The starting design is a 92-residue minibinder that rests its first two helices against a largely helical, acidic patch on its target, an acyl carrier protein from Bacillaceae. All structures and binding effects described here are inferred by computation, not observed in experiments.

Target sequence: MEKQEMLKVIQSSITSFTSLKAEKINFNSDMSGDLALDSTDRVELVLDLEEKFKISIPQDDYSWCKTIDDVITLIGKIQNSQEVSQ

Starting binder sequence: SNLSPHEQVVQGIKELFARFKARIKERIAQKDFKAAAKFLETFIGFGKDMMEAVKDQVSQKELEEEAELLEELAEELAQLIEEGAEAAGLSQ

In silico complex, binder last:
């Protein structure tokens, strides 16, 4: 899956529960520093992404993510694991 | 901040607890117990990450106190979710 398409999904998710505008949400955006997402906002995001991508995101893996690109990379790894394990 | 690493972890866990408890109560009121459980799971993970970040800068006794605090607060949140589920008729 292309990273740009995943970015658009993440932008849609974040703007649905915050006042952020999509233009402020880019690959290199730091979730806490640049986007001011607090710890509970990050839970809202992961819940929505699990639903939208139909995946289970392990908390230990998600906790290492700092930027939007980190989240995109993690989702891609999880999706590839599901394909390979078929 | 003039707090020691240990004091920073204790303060951070307590602040995190207050925010997560509020969100858990909101999700319980919505009868969204999957989300409430995810908030609890994430609270525990963040608490453990805070402890891990300073483990080489604190005494073994301080680390045990941090772990005991985290466990006690996590159990309080777990009990809150369980009580909410019973009130909603989902504990079967």
């Amino acid at each position: 899956m292309e990273k740009q398409e995943m970015l658009k999904v993440i932008q849609s998710s974040i703007t649905s529960f915050t006042s952020l505008k999509a233009e402020k949400i880019n690959f290199n955006s730091d979730m806490s520093g640049d986007l001011a997402l607090d710890s509970t906002d990050r839970v809202e995001l992961v819940l929505d992404l699990e639903e939208k991508f139909k995946i289970s995101i392990p908390q230990d893996d998600y906790s290492w993510c700092k930027t939007i690109d980190d989240v995109i990379t993690l989702i891609g790894k999880i999706q590839n694991s599901q394909e390979v394990s078929q | 901040s003039n707090l020691s690493p240990h004091e920073q972890v204790v303060q951070g866990i307590k602040e995190l607890f207050a925010r997560f408890k509020a969100r858990i109560k909101e999700r319980i009121a919505q009868k969204d117990f999957k989300a409430a459980a995810k908030f609890l799971e994430t609270f525990i993970g963040f608490g453990k990450d805070m402890m891990e970040a300073v483990k080489d800068q604190v005494s073994q006794k301080e680390l045990e106190e941090e772990a005991e605090l985290l466990e006690e607060l996590a159990e309080e949140l777990a009990q809150l979710i369980e009580e909410g589920a019973e009130a909603a008729g989902l504990s079967q």

From binder helix 1, F20 lies against target S39, T40 and V43, while R23 and R27 pair with acidic side chains. From helix 2, K38 reaches target E50, and F39, T42 and F46 sit along the target stretch from S39 to E44. Each design below edits the parent sequence, meaning the best binder so far.

## Design 1: R27V

Binder R27, in helix 1, forms a salt bridge with target E44. Does R27V damage binding?

It does; predicted binding suffers. No reliable bound arrangement emerges, probably because short, uncharged valine cannot pair with the glutamate.

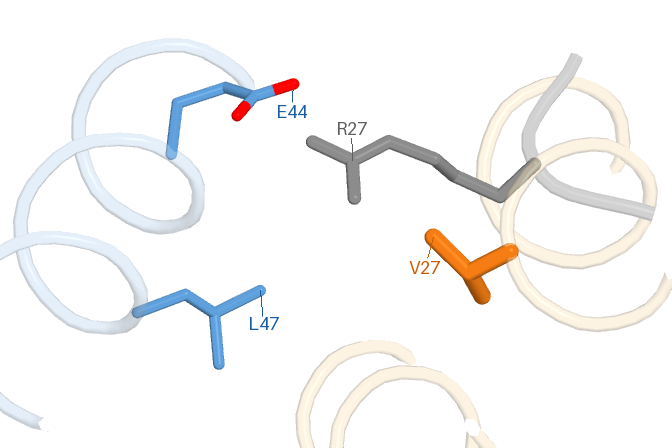
R27V beside target E44 and L47, with the old side chain gray, the new one orange and target residues blue. Dashes in these pictures mark polar contacts in a single prediction; the text follows the consensus of the predictions, so the two can differ.

## Design 2: R19V

Binder R19, in helix 1, only grazes target D38 and T40. Suppose R19V were present. Would this be a poorer binder?

No, it is predicted to be about as good, and the parent sequence stays. Valine just brushes T40, apparently trading one marginal contact for another.

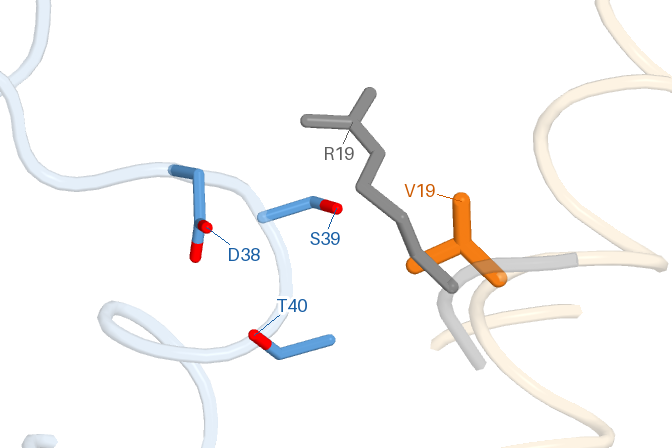
R19V with target D38, S39 and T40.

## Design 3: R19M

R19M replaces the same arginine at the fringe of target D38 and T40. What verdict would you give it?

Favourable; predicted binding goes up, and R19M joins the parent sequence. Methionine settles against D38 and T40, while binder T42 gains a hydrogen bond to target Y62. A flexible, uncharged chain plausibly follows this surface better than arginine and reaches farther than valine.

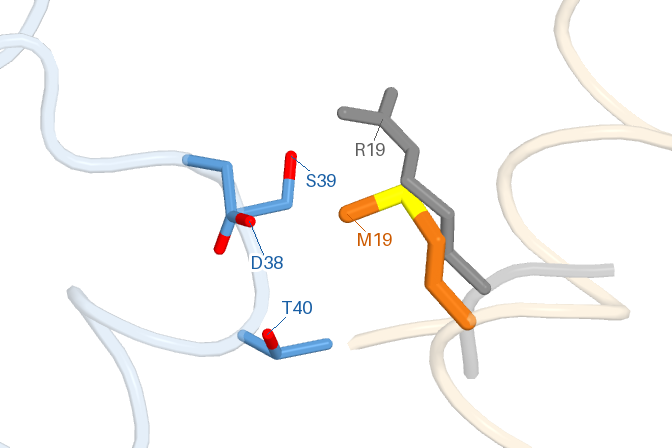
R19M with target D38, S39 and T40.

## Design 4: R23D

Binder R23, in helix 1, rests on and hydrogen-bonds to target T40, and forms salt bridges with target D41 and E44. How does R23D change predicted affinity?

It falls sharply, and the binder finds no dependable placement. Aspartate likely turns attraction to those carboxylates into repulsion.

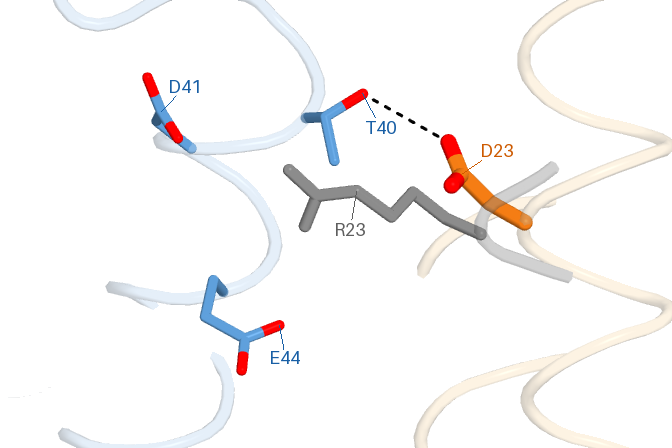
R23D with target T40, D41 and E44.

## Design 5: M19H

Binder M19 lies against target D38 and T40. Does M19H harm binding?

It does; modelled binding weakens. Histidine touches T40 and hydrogen-bonds to it, but the D38 contact disappears. The added bond seemingly fails to make up for methionine's broader fit.

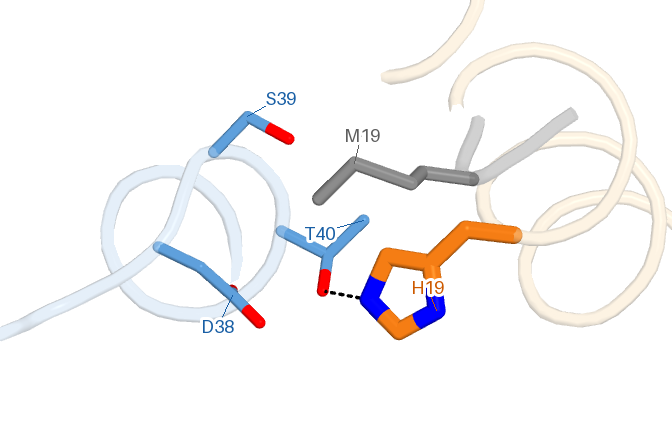
M19H with target D38, S39 and T40.

## Design 6: F46L

Binder F46, in helix 2, leans on target S39. With F46L in place, would the binder be poorer?

No, it is predicted to be better, and F46L is carried forward. Leucine only skims S39, so the contacts do not explain the gain.

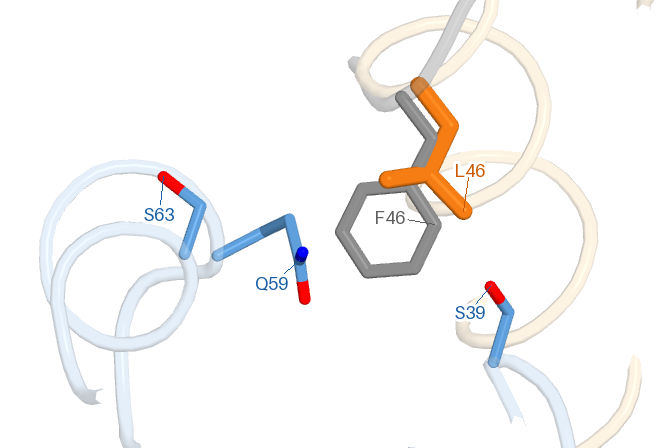
F46L with target S39, Q59 and S63.

## Design 7: M19Y

M19Y puts an aromatic ring where methionine meets target D38 and T40. What is your verdict?

Unfavourable; computed binding drops steeply, with no trustworthy bound structure. Tyrosine may be too bulky and rigid for the space methionine occupies.

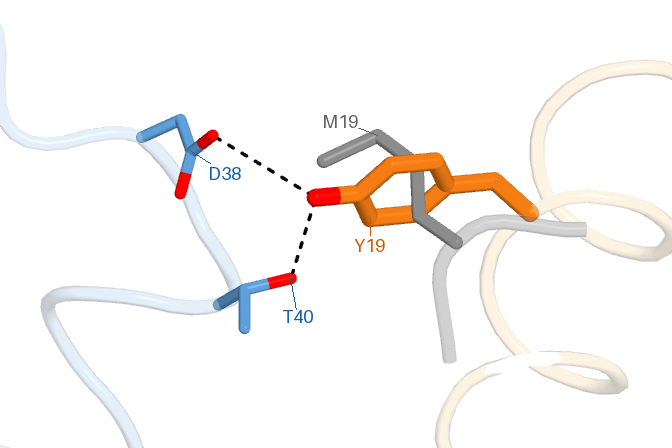
M19Y with target D38 and T40.

## Design 8: R27N

R27N swaps the arginine paired with target E44 for a polar amide. What happens to predicted affinity?

It falls a long way, and the binder's position becomes uncertain. Together with the valine result, this suggests the site needs positive charge and reach, which polarity alone cannot replace.

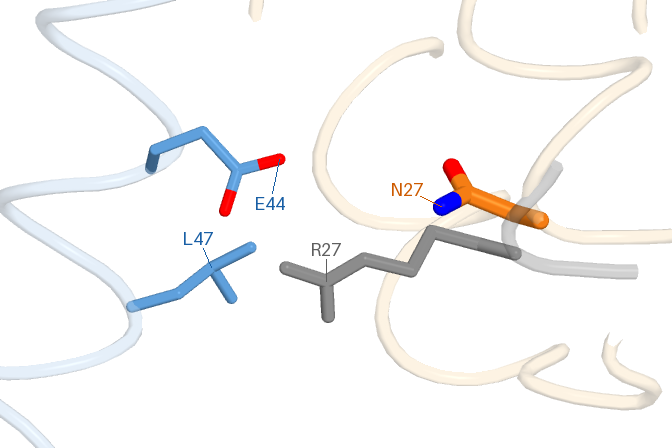
R27N with target E44 and L47.

## Design 9: K38D

Binder K38, in helix 2, lies along target L47, forms a salt bridge with target E50 and hydrogen-bonds to the target backbone at I57. Is K38D damaging?

It is; predicted binding suffers badly, and no convincing complex results. Aspartate probably repels E50, and it cannot donate lysine's hydrogen bond.

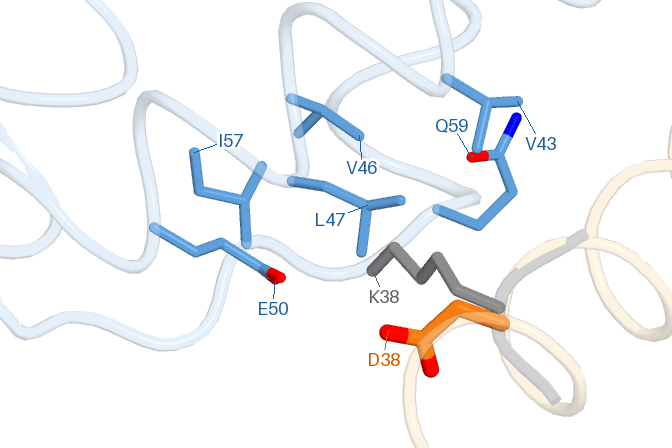
K38D laid onto the parent sequence's pose, with target residues including L47, E50 and I57.

## Design 10: E41L

Binder E41, in helix 2, sits against target Q59. Suppose E41L were made. Would the binder be poorer?

Yes, it is expected to be. Leucine keeps no consistent target contact, and binder T42 also loses touch with Q59. The glutamine's amide may prefer a polar neighbour.

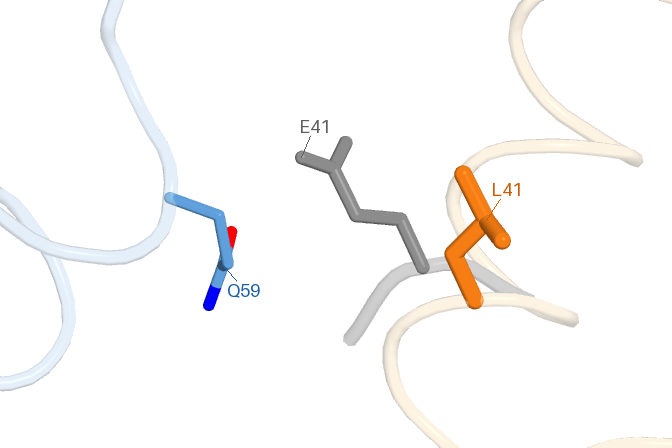
E41L with target Q59.

## Design 11: L46S

Binder L46 makes only glancing contact with target S39. How would you judge L46S?

Unfavourable; predicted binding goes down. Serine still skims S39, but binder F20 loses its contact with target V43. Leucine may therefore act indirectly, supporting nearby hydrophobic side chains with less bulk than phenylalanine.

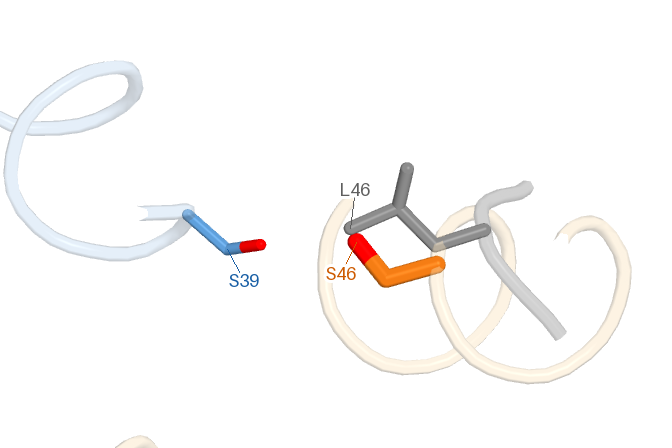
L46S with target S39.

## Design 12: R23L

In the parent sequence, R23 lies against target T40 and E44, hydrogen-bonds to T40 and pairs with the charges of target D41 and E44. How does predicted affinity respond to R23L?

It falls heavily, leaving no well-defined binding mode. Leucine adds no negative charge, so losing arginine's interactions appears costly even without repulsion.

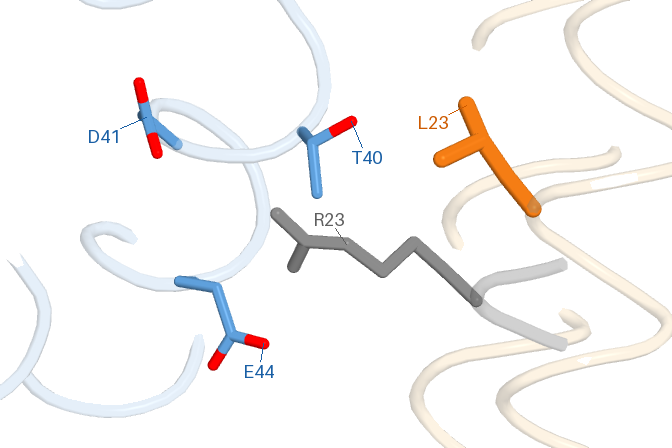
R23L with target T40, D41 and E44.

## Design 13: R23F

R23F places a larger hydrophobic group where arginine engages target T40, D41 and E44. Does it hurt binding?

It does; computed binding is far weaker, and the binder cannot be placed reliably. Bulk seems no substitute for a positive, hydrogen-bonding group between acidic residues.

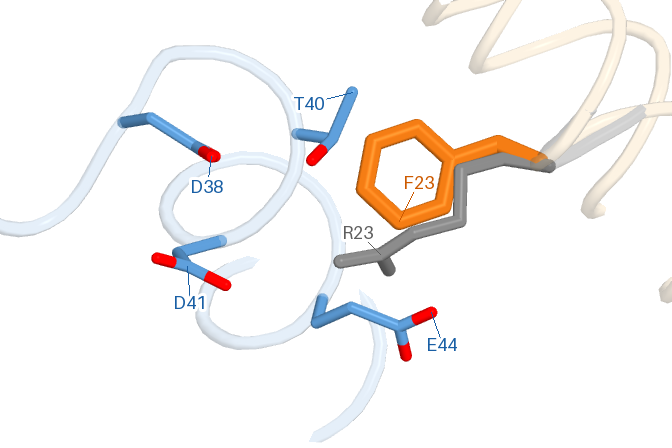
R23F laid onto the parent sequence's pose, with target D38, T40, D41 and E44.

## Design 14: M19W

Suppose M19W replaced the methionine resting on target D38 and T40. Would that make a poorer binder?

Yes, a much poorer one in the prediction, with no settled bound arrangement. Histidine, tyrosine and tryptophan all trail methionine, suggesting that rigid rings fit this site badly.

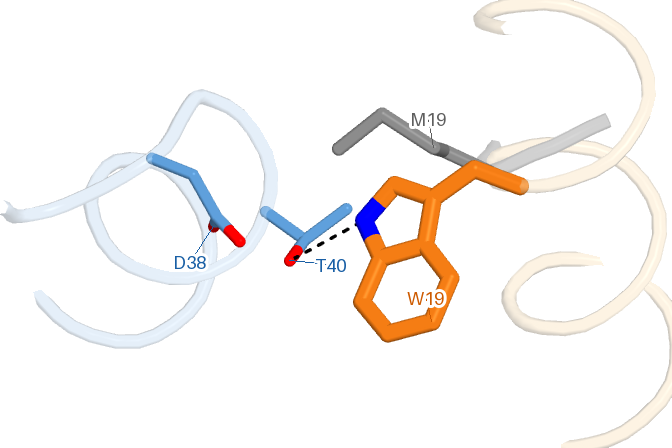
M19W with target D38 and T40.

## Design 15: T42F

Binder T42, in helix 2, contacts target V43 and Q59. What verdict does T42F deserve?

Strongly favourable; predicted binding rises greatly, and T42F enters the parent sequence. Phenylalanine keeps those contacts and reaches target V46 and Y62. Binder E41 gains a hydrogen bond to the backbone of Q59, and binder D49 also hydrogen-bonds to that glutamine. The ring likely fills a hydrophobic hollow that threonine is too small to occupy.

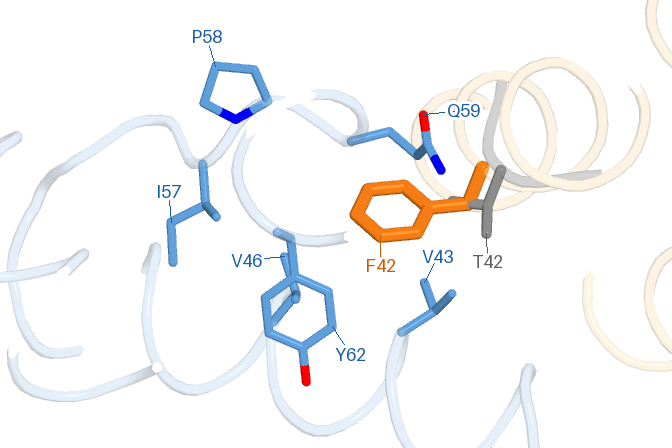
T42F with target residues including V43, V46, Q59 and Y62.

## Design 16: K14E

Binder K14, in helix 1, has no lasting contact with the target. What does the charge reversal K14E do to predicted affinity?

It holds roughly steady, and the edit is not kept. Glutamate makes no regular contact either, suggesting that charge matters mainly where it faces the target.

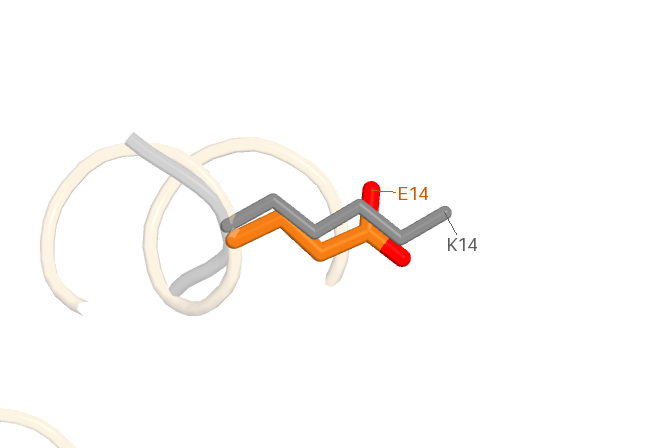
K14E, with no target residue close enough to draw.

## Design 17: F42L

Binder F42 nestles among target V43, V46, Q59 and Y62. Does F42L damage binding?

It does; predicted binding suffers severely, with no credible docked structure, so F42 stays. Hydrophobicity alone seems insufficient, since leucine, like threonine, lacks the ring's broad, flat surface.

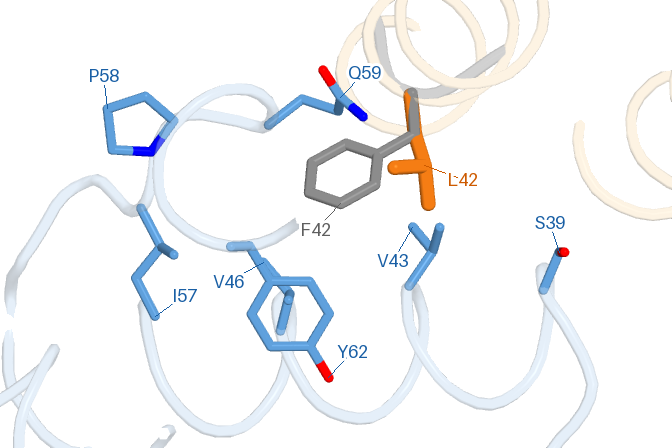
F42L laid onto the parent sequence's pose, with target residues including V43, V46, Q59 and Y62.

## What this target wants

The best design overall is design 15, which carries R19M+T42F+F46L and is predicted to bind far better than the starting design.

Final binder sequence: SNLSPHEQVVQGIKELFAMFKARIKERIAQKDFKAAAKFLEFFIGLGKDMMEAVKDQVSQKELEEEAELLEELAEELAQLIEEGAEAAGLSQ

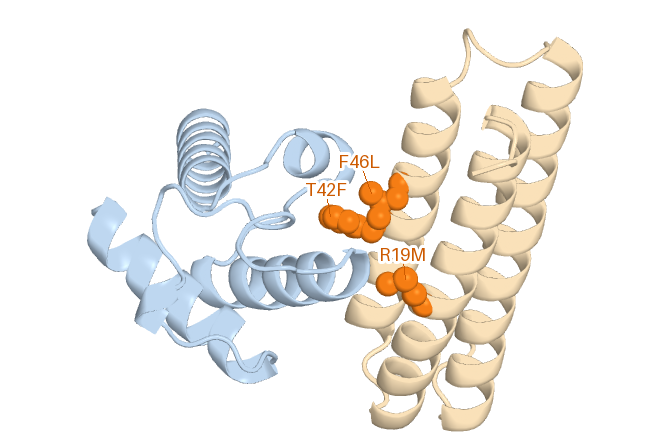
The whole final complex, with the target pale blue, the binder pale orange and the side chains from R19M+T42F+F46L as orange spheres.

The predictions favour long, positive side chains facing the target's acids: binder R23 at target D41 and E44, R27 at E44, and K38 at E50. They also favour phenylalanine at binder position 42, against target V43, V46, Q59 and Y62. Binder F20, A35 and F39 extend the hydrophobic contact around target V43 and L47, though no edit tests them.

Around this core, the preferred binder residues are flexible methionine at 19, medium-sized leucine at 46, and glutamate rather than leucine at 41, beside target Q59. The predictions argue against neutralising or reversing the interface's positive charges, placing rings at 19, shrinking the side chain at 42, or cutting position 46 down to serine.